Interviewer: How does a small helical binder grip a surface that mixes greasy side chains, exposed backbone and charged groups? The target is a SUF system NifU family Fe-S cluster assembly protein.

Target sequence: MSNLHDLYQEILLEHNNRPRNFRILEDANRQADGYNPLCGDQITVYLRVEDDVIADAAFQGVGCAISRASASMLTQSVMGQTVAKAEEIFEGFHALITDPDADVDFDLLGDLEVLSGVSAYPTRIKCAVLAWHTLTAAIEGKGDSVTTE

Starting minibinder: DREEEIREFFERFKEREDEIVAILFRIYRRIEEGDDDEENEELRELFRRANDSLDFVVILLMSRNPDGFEFIRRLIRRIYELIEEIRERLERRR

Computed backbone of the complex, before any changes:
């Protein structure tokens, strides 16, 4: 009855129903907004970056189920990591969901692997990557909004 | 038999997904052309509900479990109902 895809679905639904770090981060020193017009997603990513380490990560906004789950996993994946490591994680994740033949490091990605099925639904890939592009903007410190359009 | 059912469902959904997304994109643009009032806020909420339902459809499809297909069909019907309500309200607006 259960299979790997059932487990992936359960993990995705858990992150959608109980998103991790879904709050304003009052002591953020990096922040950016992201927008996906195809879904109407609007998110803000907050980071506290100390000595090139992401000491705290949070997000807020209104979003669809995939974008909410992706943002939740993002905060867990990058918390405690260096900026360079967070960028490496995003590169691997982006490859996972855009190229089904990509050789990805599952030790690097961990639970992000559960979003691999999104690659079969190109219109939803933008939902999955929105938070990650917003993370990149926040790390760079420019404060501008990003859009998947 | 069961594998055939899954394949046929996925093929039908792929065509519907493209249709739904195109419709939702046009609706989004029309909503954004309107004034920022209570009516437009209600339209945005309906739009978000339609997109949220579409994301749930995709999440459920990732399991490849036919037991969920009837629930997926109900979600798809709900998406079209939301689209129709938004269209009707937009028609009254202009």
């Amino acid at each position: 009855m259960s299979n790997l895809h059932d487990l992936y679905q359960e993990i995705l639904l858990e992150h959608n129903n109980r998103p991790r770090n879904f709050r304003i981060l009052e002591d953020a020193n990096r922040q950016a907004d992201g927008y996906n017009p195809l879904c109407g997603d609007q998110i803000t990513v907050y980071l506290r970056v100390e000595d090139d380490v992401i000491a705290d990560a949070a997000f807020q906004g209104v979003g669809c189920a995939i974008s909410r789950a992706s943002a939740s996993m993002l905060t867990q994946s990058v918390m405690g990591q260096t900026v360079a490591k967070a960028e490496e994680i995003f590169e691997g994740f982006h490859a996972l969901i855009t190229d089904p033949d990509a050789d990805v490091d599952f030790d690097l990605l961990g639970d992000l692997e559960v979003l691999s099925g999104v690659s079969a639904y190109p219109t939803r890939i933008k939902c999955a990557v929105l938070a990650w592009h917003t993370l990149t903007a926040a790390i760079e410190g420019k404060g501008d909004s990003v859009t998947t359009e | 038999d069961r594998e055939e059912e899954i394949r046929e469902f996925f093929e039908r959904f792929k065509e519907r997904e493209d249709e739904i997304v195109a419709i939702l994109f046009r609706i989004y643009r029309r909503i954004e052309e309107g004034d920022d009032d209570e009516e437009n806020e209600e339209l945005r909420e309906l739009f978000r509900r339609a997109n949220d339902s579409l994301d749930f459809v995709v999440i459920l499809l990732m399991s490849r479990n036919p037991d969920g297909f009837e629930f997926i069909r109900r979600l798809i019907r709900r998406i079209y109902e939301l689209i129709e309500e938004i269209r009707e309200r937009l028609e009254r607006r202009r």

Designer: The binder's second helix lies across the target's Leu12, Leu13 and Cys64 to Ile66, while its first helix reaches the target's Tyr121. Every structure and binding change discussed here is a computed prediction, not an observation. Substitutions are always in the binder, and each design is compared with the current lead, initially the starting sequence.

Interviewer: Rate Lys14→Gln + Ile59→Leu as positive, negative or null for predicted affinity.

Designer: Negative, most likely. Lys14 hydrogen-bonds to the backbone of target Ala120, and Ile59 nestles against target Leu12, Leu13 and Ile66. The variant has no reliable docking. A shorter donor or a differently branched side chain might fit poorly, but either could be responsible.

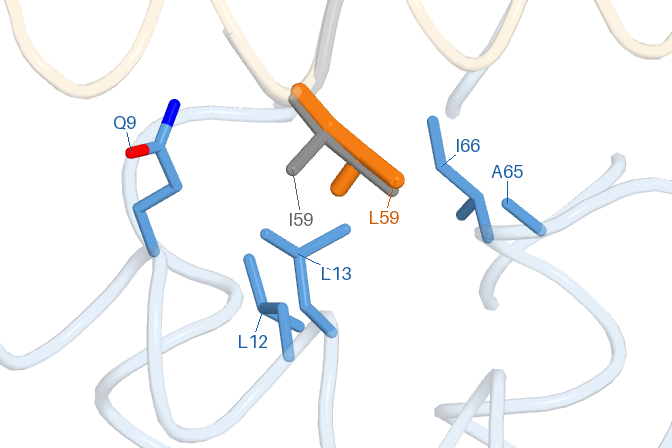
Ile59→Leu near target Leu12, Leu13 and Ile66, with the old side chain gray, the new one orange and target residues blue. Here and below, any dashes link polar atoms that lie close in one sampled model; only those that persist from model to model count as bonds in the text.

Interviewer: Does Asp18→Tyr improve binding, or is it a liability?

Designer: Neither; it's predicted to be about neutral. Neither side chain keeps a lasting hold on the target, so the ring apparently adds nothing. The lead stays.

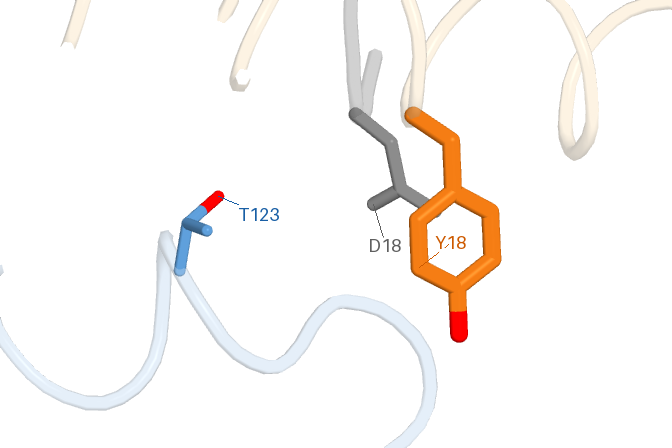
Asp18→Tyr, shown with target Thr123.

Interviewer: Up, down or flat: binding after Asn65→Tyr?

Designer: Down, by prediction. Asn65, in a binder loop, only grazes target Asp6, and with tyrosine the placement becomes uncertain. So light a contact hardly explains the loss, though a bulky ring may be awkward there.

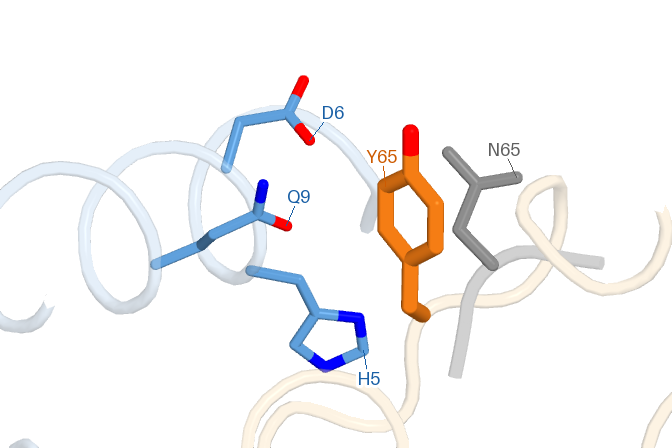
Asn65→Tyr beside target His5, Asp6 and Gln9.

Interviewer: Characterise the binding outcome of Phe47→Trp + Leu61→Tyr.

Designer: Impaired binding is expected. Phe47 rests on target Cys39 and Gly40, and Leu61 on target Tyr121. Both replacements are larger and might crowd these surfaces, but no dependable complex emerges to show whether either does.

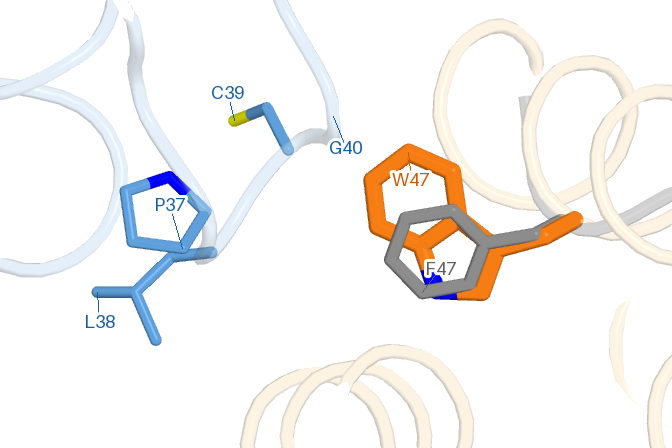
Phe47→Trp near target Leu38, Cys39 and Gly40, with the variant overlaid on the earlier pose.

Interviewer: How would you rate Asn51→Val + Leu54→Asp for affinity?

Designer: Negative, the model suggests. Asn51 lies against target Cys39 and Cys64, and Leu54 against target Arg124. Aspartate might seem a natural partner for arginine, yet the variant finds no convincing position. Burying a charge could be costly, as could losing the amide at 51.

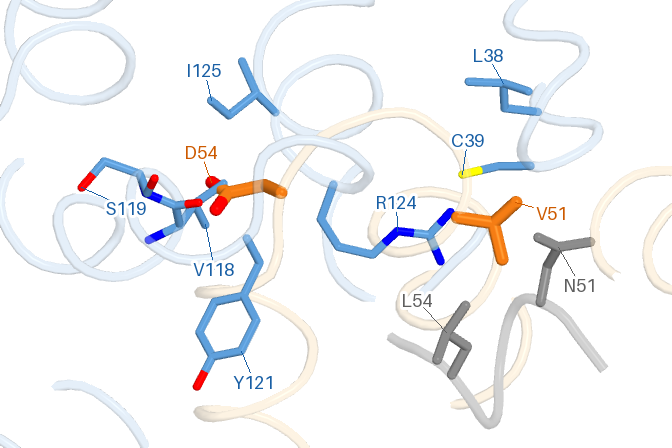
Asn51→Val + Leu54→Asp near target Cys39 and Arg124, superposed on the earlier pose.

Interviewer: Is Phe25→Glu + Tyr28→Gln an improvement or a liability?

Designer: A predicted improvement, and it becomes the current lead. Phe25 leans on target Leu38, whereas glutamate has no stable partner. Gln28 keeps tyrosine's contact with target Pro37 but drops its hydrogen bond to target Tyr35. Binder Asp52 also loses its salt bridge to target Arg68. These losses don't explain the gain, though they suggest the rings are dispensable.

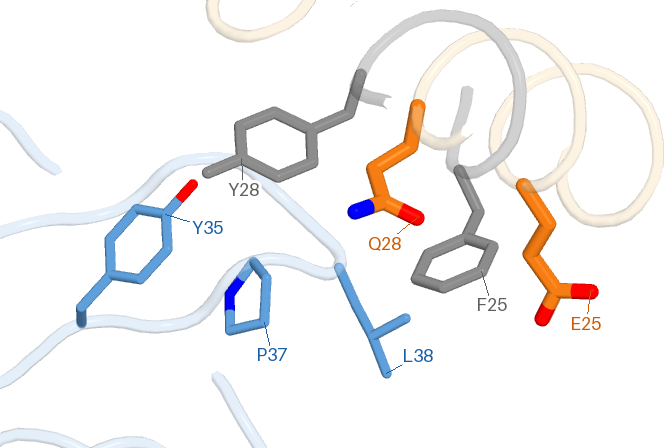
Phe25→Glu + Tyr28→Gln beside target Tyr35, Pro37 and Leu38.

Interviewer: Does Asp55→Ser send binding up, down or flat?

Designer: Up, in the prediction, so serine is carried forward. Aspartate hydrogen-bonds to the backbone of target Ala65 and Ile66 and pairs with target Arg124. Serine keeps the Ala65 bond and still sits against target Cys64 and Ile66, while binder Asn51 gains a backbone hydrogen bond with Arg124. I infer that a small hydroxyl satisfies this snug spot without the cost of stripping water from a carboxylate.

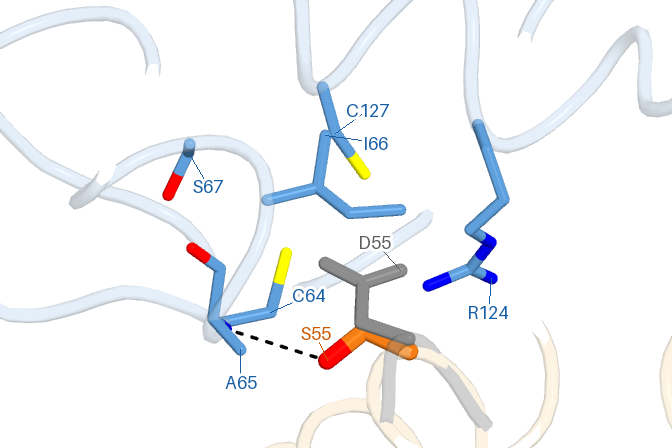
Asp55→Ser among target Cys64, Ala65, Ile66 and Arg124.

Interviewer: What is the binding outcome of Leu60→Tyr + Ser63→Gly?

Designer: Improved binding is predicted, making this the current lead. Leu60 only brushes target Gln9, whereas tyrosine lies against both Gln9 and Leu13 of the target. Glycine gives up serine's hydrogen bond to Gln9. Elsewhere, binder Met62 gains contact with target Tyr121, and binder Asn65 with target Asp6. The ring's broader coverage may help, or glycine may let the helix end settle; their shares can't be separated.

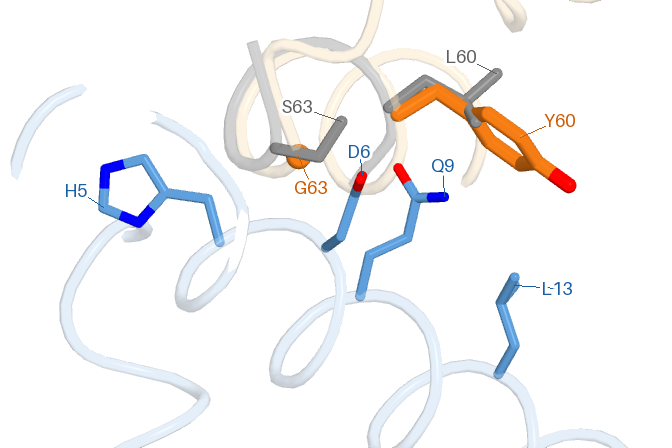
Leu60→Tyr + Ser63→Gly near target His5, Asp6, Gln9 and Leu13.

Interviewer: Positive, negative or null for affinity: Leu54→Met + Ile59→Val + Met62→Lys?

Designer: Strongly negative, most likely. In the lead, Leu54 meets target Arg124, Ile59 fills the patch around target Leu12 and Ile66, and Met62 covers target Gly117, Val118 and Tyr121. The variant has no trustworthy pose. Valine could leave a gap and lysine brings charge to a greasy surface, but no substitution is tested alone.

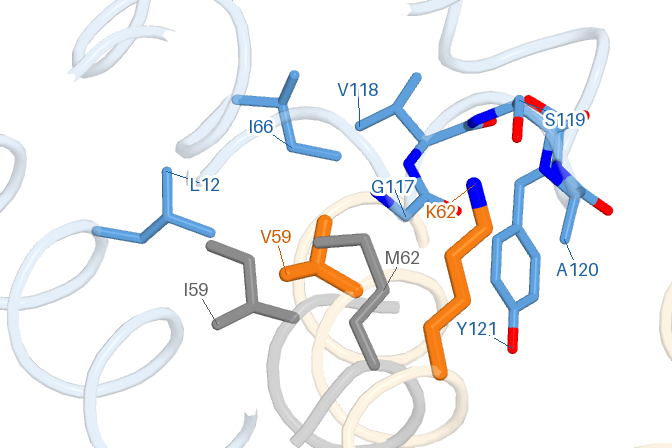
Ile59→Val + Met62→Lys near target Leu12, Ile66, Val118 and Tyr121, laid over the earlier pose.

Interviewer: Does Lys14→Arg + Gln28→Arg + Arg64→Gly help binding or hurt it?

Designer: Neither; the computed result is about neutral, and the lead stays. Arg14 preserves lysine's contacts with target Ala120 and Tyr121. Arg28 reaches target Leu38 and forms a salt bridge with target Glu149, while Gly64 gives up contact with target His5. These changes may cancel, or each may matter little.

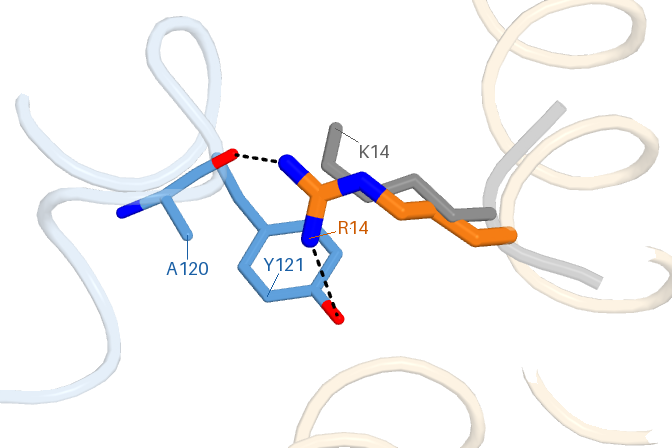
Lys14→Arg beside target Ala120 and Tyr121.

Interviewer: Up, down or flat after Gln28→Lys + Leu61→Met?

Designer: Sharply down, according to the model. Lys28 sits more firmly on target Pro37 than glutamine does, but Met61 has only a faint version of leucine's contact with target Tyr121. Binder Lys14 also loses its hydrogen bond to target Ala120. That loosening may contribute, though the contacts don't account for so large a drop.

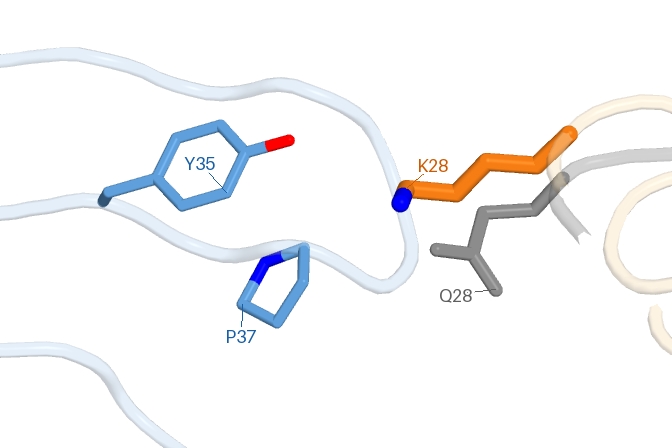
Gln28→Lys near target Tyr35 and Pro37.

Interviewer: Characterise binding with Val21→Ala + Glu25→Ile.

Designer: Essentially unchanged in the prediction, so neither is kept. Both positions skim target Thr123 before and after, and isoleucine adds a light touch on target Leu38. Binder Gln28 gains a hydrogen bond to target Tyr35, while binder Phe47 slips off Leu38. This rim seems tolerant of different chemistry.

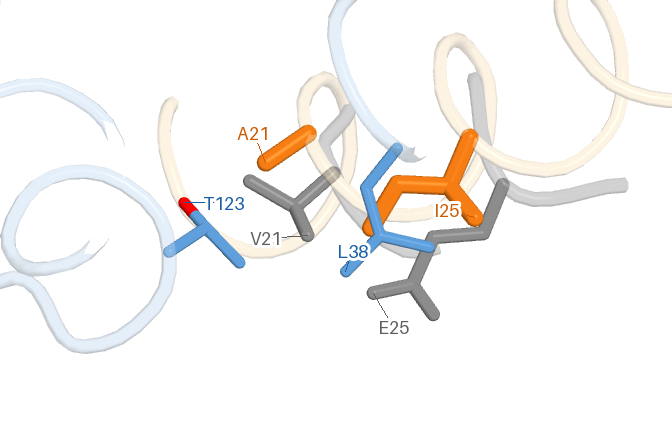
Val21→Ala + Glu25→Ile with target Leu38 and Thr123.

Interviewer: Rate Arg48→Gln + Ile59→Arg for affinity.

Designer: Very negative, most likely. Arg48 lies against target Gly40, and Ile59 against target Leu12, Leu13, Ala65 and Ile66. No credible docking remains. A long, charged side chain in that hydrophobic patch is the natural suspect, although the change at 48 may contribute.

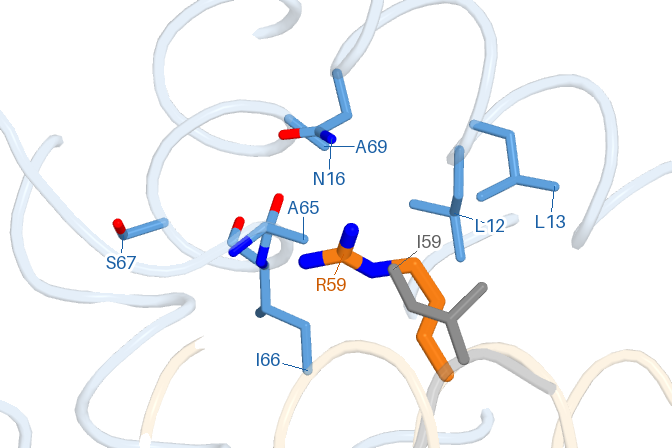
Ile59→Arg among target Leu12, Leu13, Ala65 and Ile66, overlaid on the earlier pose.

Interviewer: Does Glu17→Phe + Ile59→Lys + Met62→Leu improve binding, or is it a liability?

Designer: It's a large predicted liability. Glu17 only skirts target Tyr121 and Arg124, but Ile59 and Met62 cover the nonpolar surface around target Ile66 and Val118. The model cannot place the variant with confidence. Burying lysine is plausibly costly, and every design that replaces Ile59 fares worse, though always with other changes present.

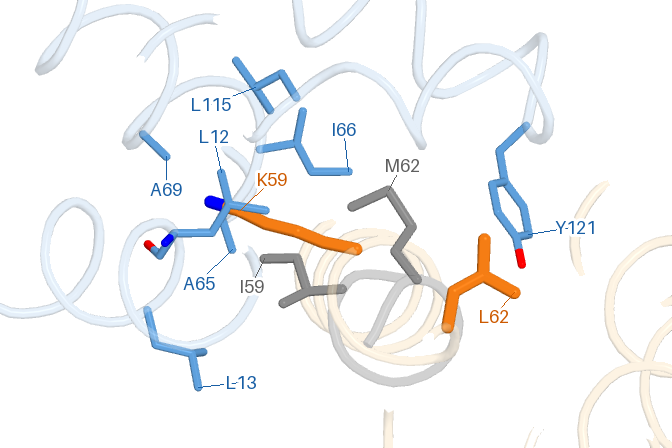
Ile59→Lys + Met62→Leu near target Leu12, Ile66 and Tyr121, superposed on the earlier pose.

Interviewer: Which way does binding go with Gln28→Phe + Ser55→Arg?

Designer: Far down, by prediction, with no settled pose. Gln28 hardly reaches target Pro37, whereas Ser55 tucks against target Cys64 and Ile66 and bonds to the backbone of target Ala65. Arginine probably overfills that space and brings positive charge near target Arg124. That fits serine's advantage over aspartate, but Phe28 can't be excluded.

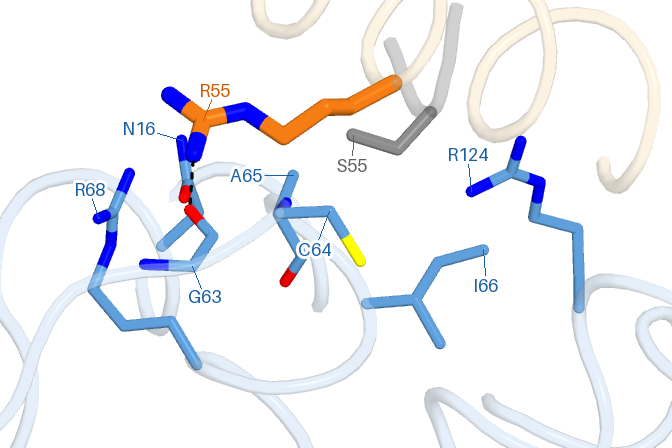
Ser55→Arg near target Cys64, Ala65, Ile66 and Arg124.

Interviewer: Characterise the outcome of Phe9→Val + Phe56→Leu + Leu61→Val.

Designer: Improved binding is expected, and this becomes the current lead. Binder position 9 has no lasting target contact either way. Leu56 keeps phenylalanine's contact with target Ala65 but leaves target Leu13 and Asn16, and Val61 eases away from target Tyr121. Binder Glu17 gains a salt bridge to target Arg124. Smaller side chains may let the helices seat better, but none can be credited individually.

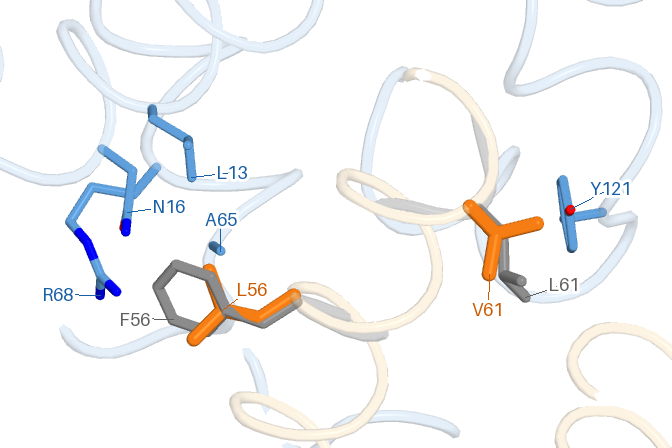
Phe56→Leu + Leu61→Val near target Leu13, Asn16, Ala65 and Tyr121.

Interviewer: Is Gln28→Val positive, negative or null for affinity?

Designer: Null, most likely. Both side chains just graze target Pro37, so exchanging a polar group for a greasy one seems to matter little here. Glutamine stays.

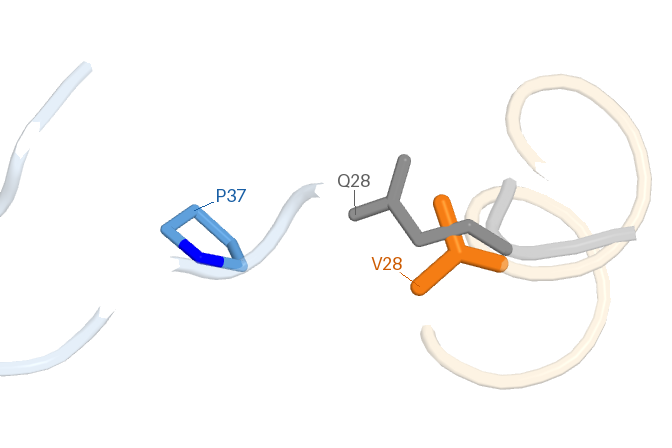
Gln28→Val beside target Pro37.

Interviewer: Is Asn65→Ser + Gly68→Asn a help or a liability?

Designer: Neither; predicted binding stays about level, and the lead is retained. Serine loses asparagine's hydrogen bond to target Asp6, while Asn68 adds a faint contact with target Gln9. That bond may be worth little at an exposed edge, or the changes may offset each other.

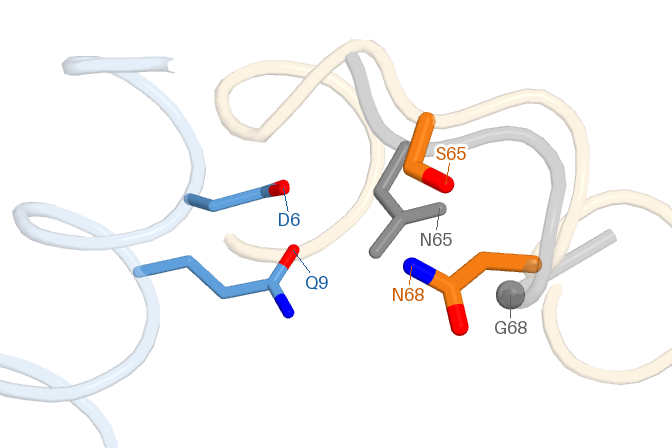
Asn65→Ser + Gly68→Asn near target Asp6 and Gln9.

Interviewer: Which design is best overall?

Designer: The one carrying Phe9→Val + Phe25→Glu + Tyr28→Gln + Asp55→Ser + Phe56→Leu + Leu60→Tyr + Leu61→Val + Ser63→Gly. It is predicted to bind far better than the start, with a confidently modelled interface.

Final sequence: DREEEIREVFERFKEREDEIVAILERIQRRIEEGDDDEENEELRELFRRANDSLSLVVIYVMGRNPDGFEFIRRLIRRIYELIEEIRERLERRR

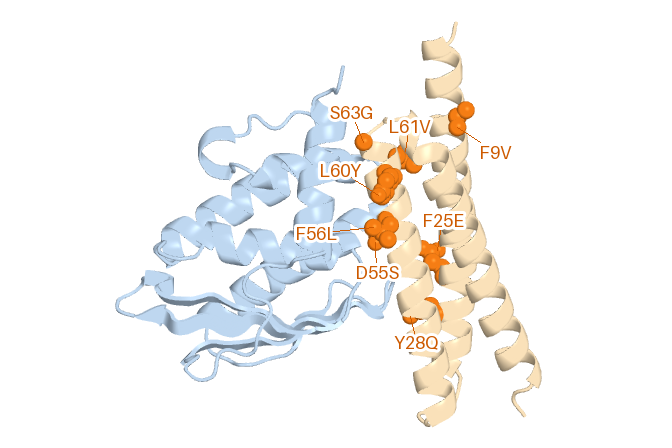
The final complex, with the target pale blue, the binder pale orange and side chains that differ from the start as orange spheres.

Interviewer: So what does this target want from a binder?

Designer: The predictions favor a hydrophobic centre on the binder's second helix: Ile59 against target Leu12, Leu13 and Ile66, Val58 against target Ile66 and Tyr121, and Met62 over target Gly117 and Val118. Phe47 covers target Leu38 and Cys39. The clearest single preference is at binder position 55, for a small serine bonding to the backbone of target Ala65. Tyr60 with Gly63, and the smaller Leu56 and Val61, are favored as parts of combinations.

Around that centre, the best model uses polar partners: binder Lys14 for the backbone of target Ala120, binder Glu17 and Asn51 for target Arg124, and binder Asp52 for target Arg68. Arginine also appears acceptable at 14.

The predictions argue against charge at binder positions 54, 59 and 62, bulk at 55, and larger rings at 47 or a ring at 65, although most of that evidence comes from combined substitutions. Added contacts at peripheral binder positions 25 and 28 bring no evident benefit.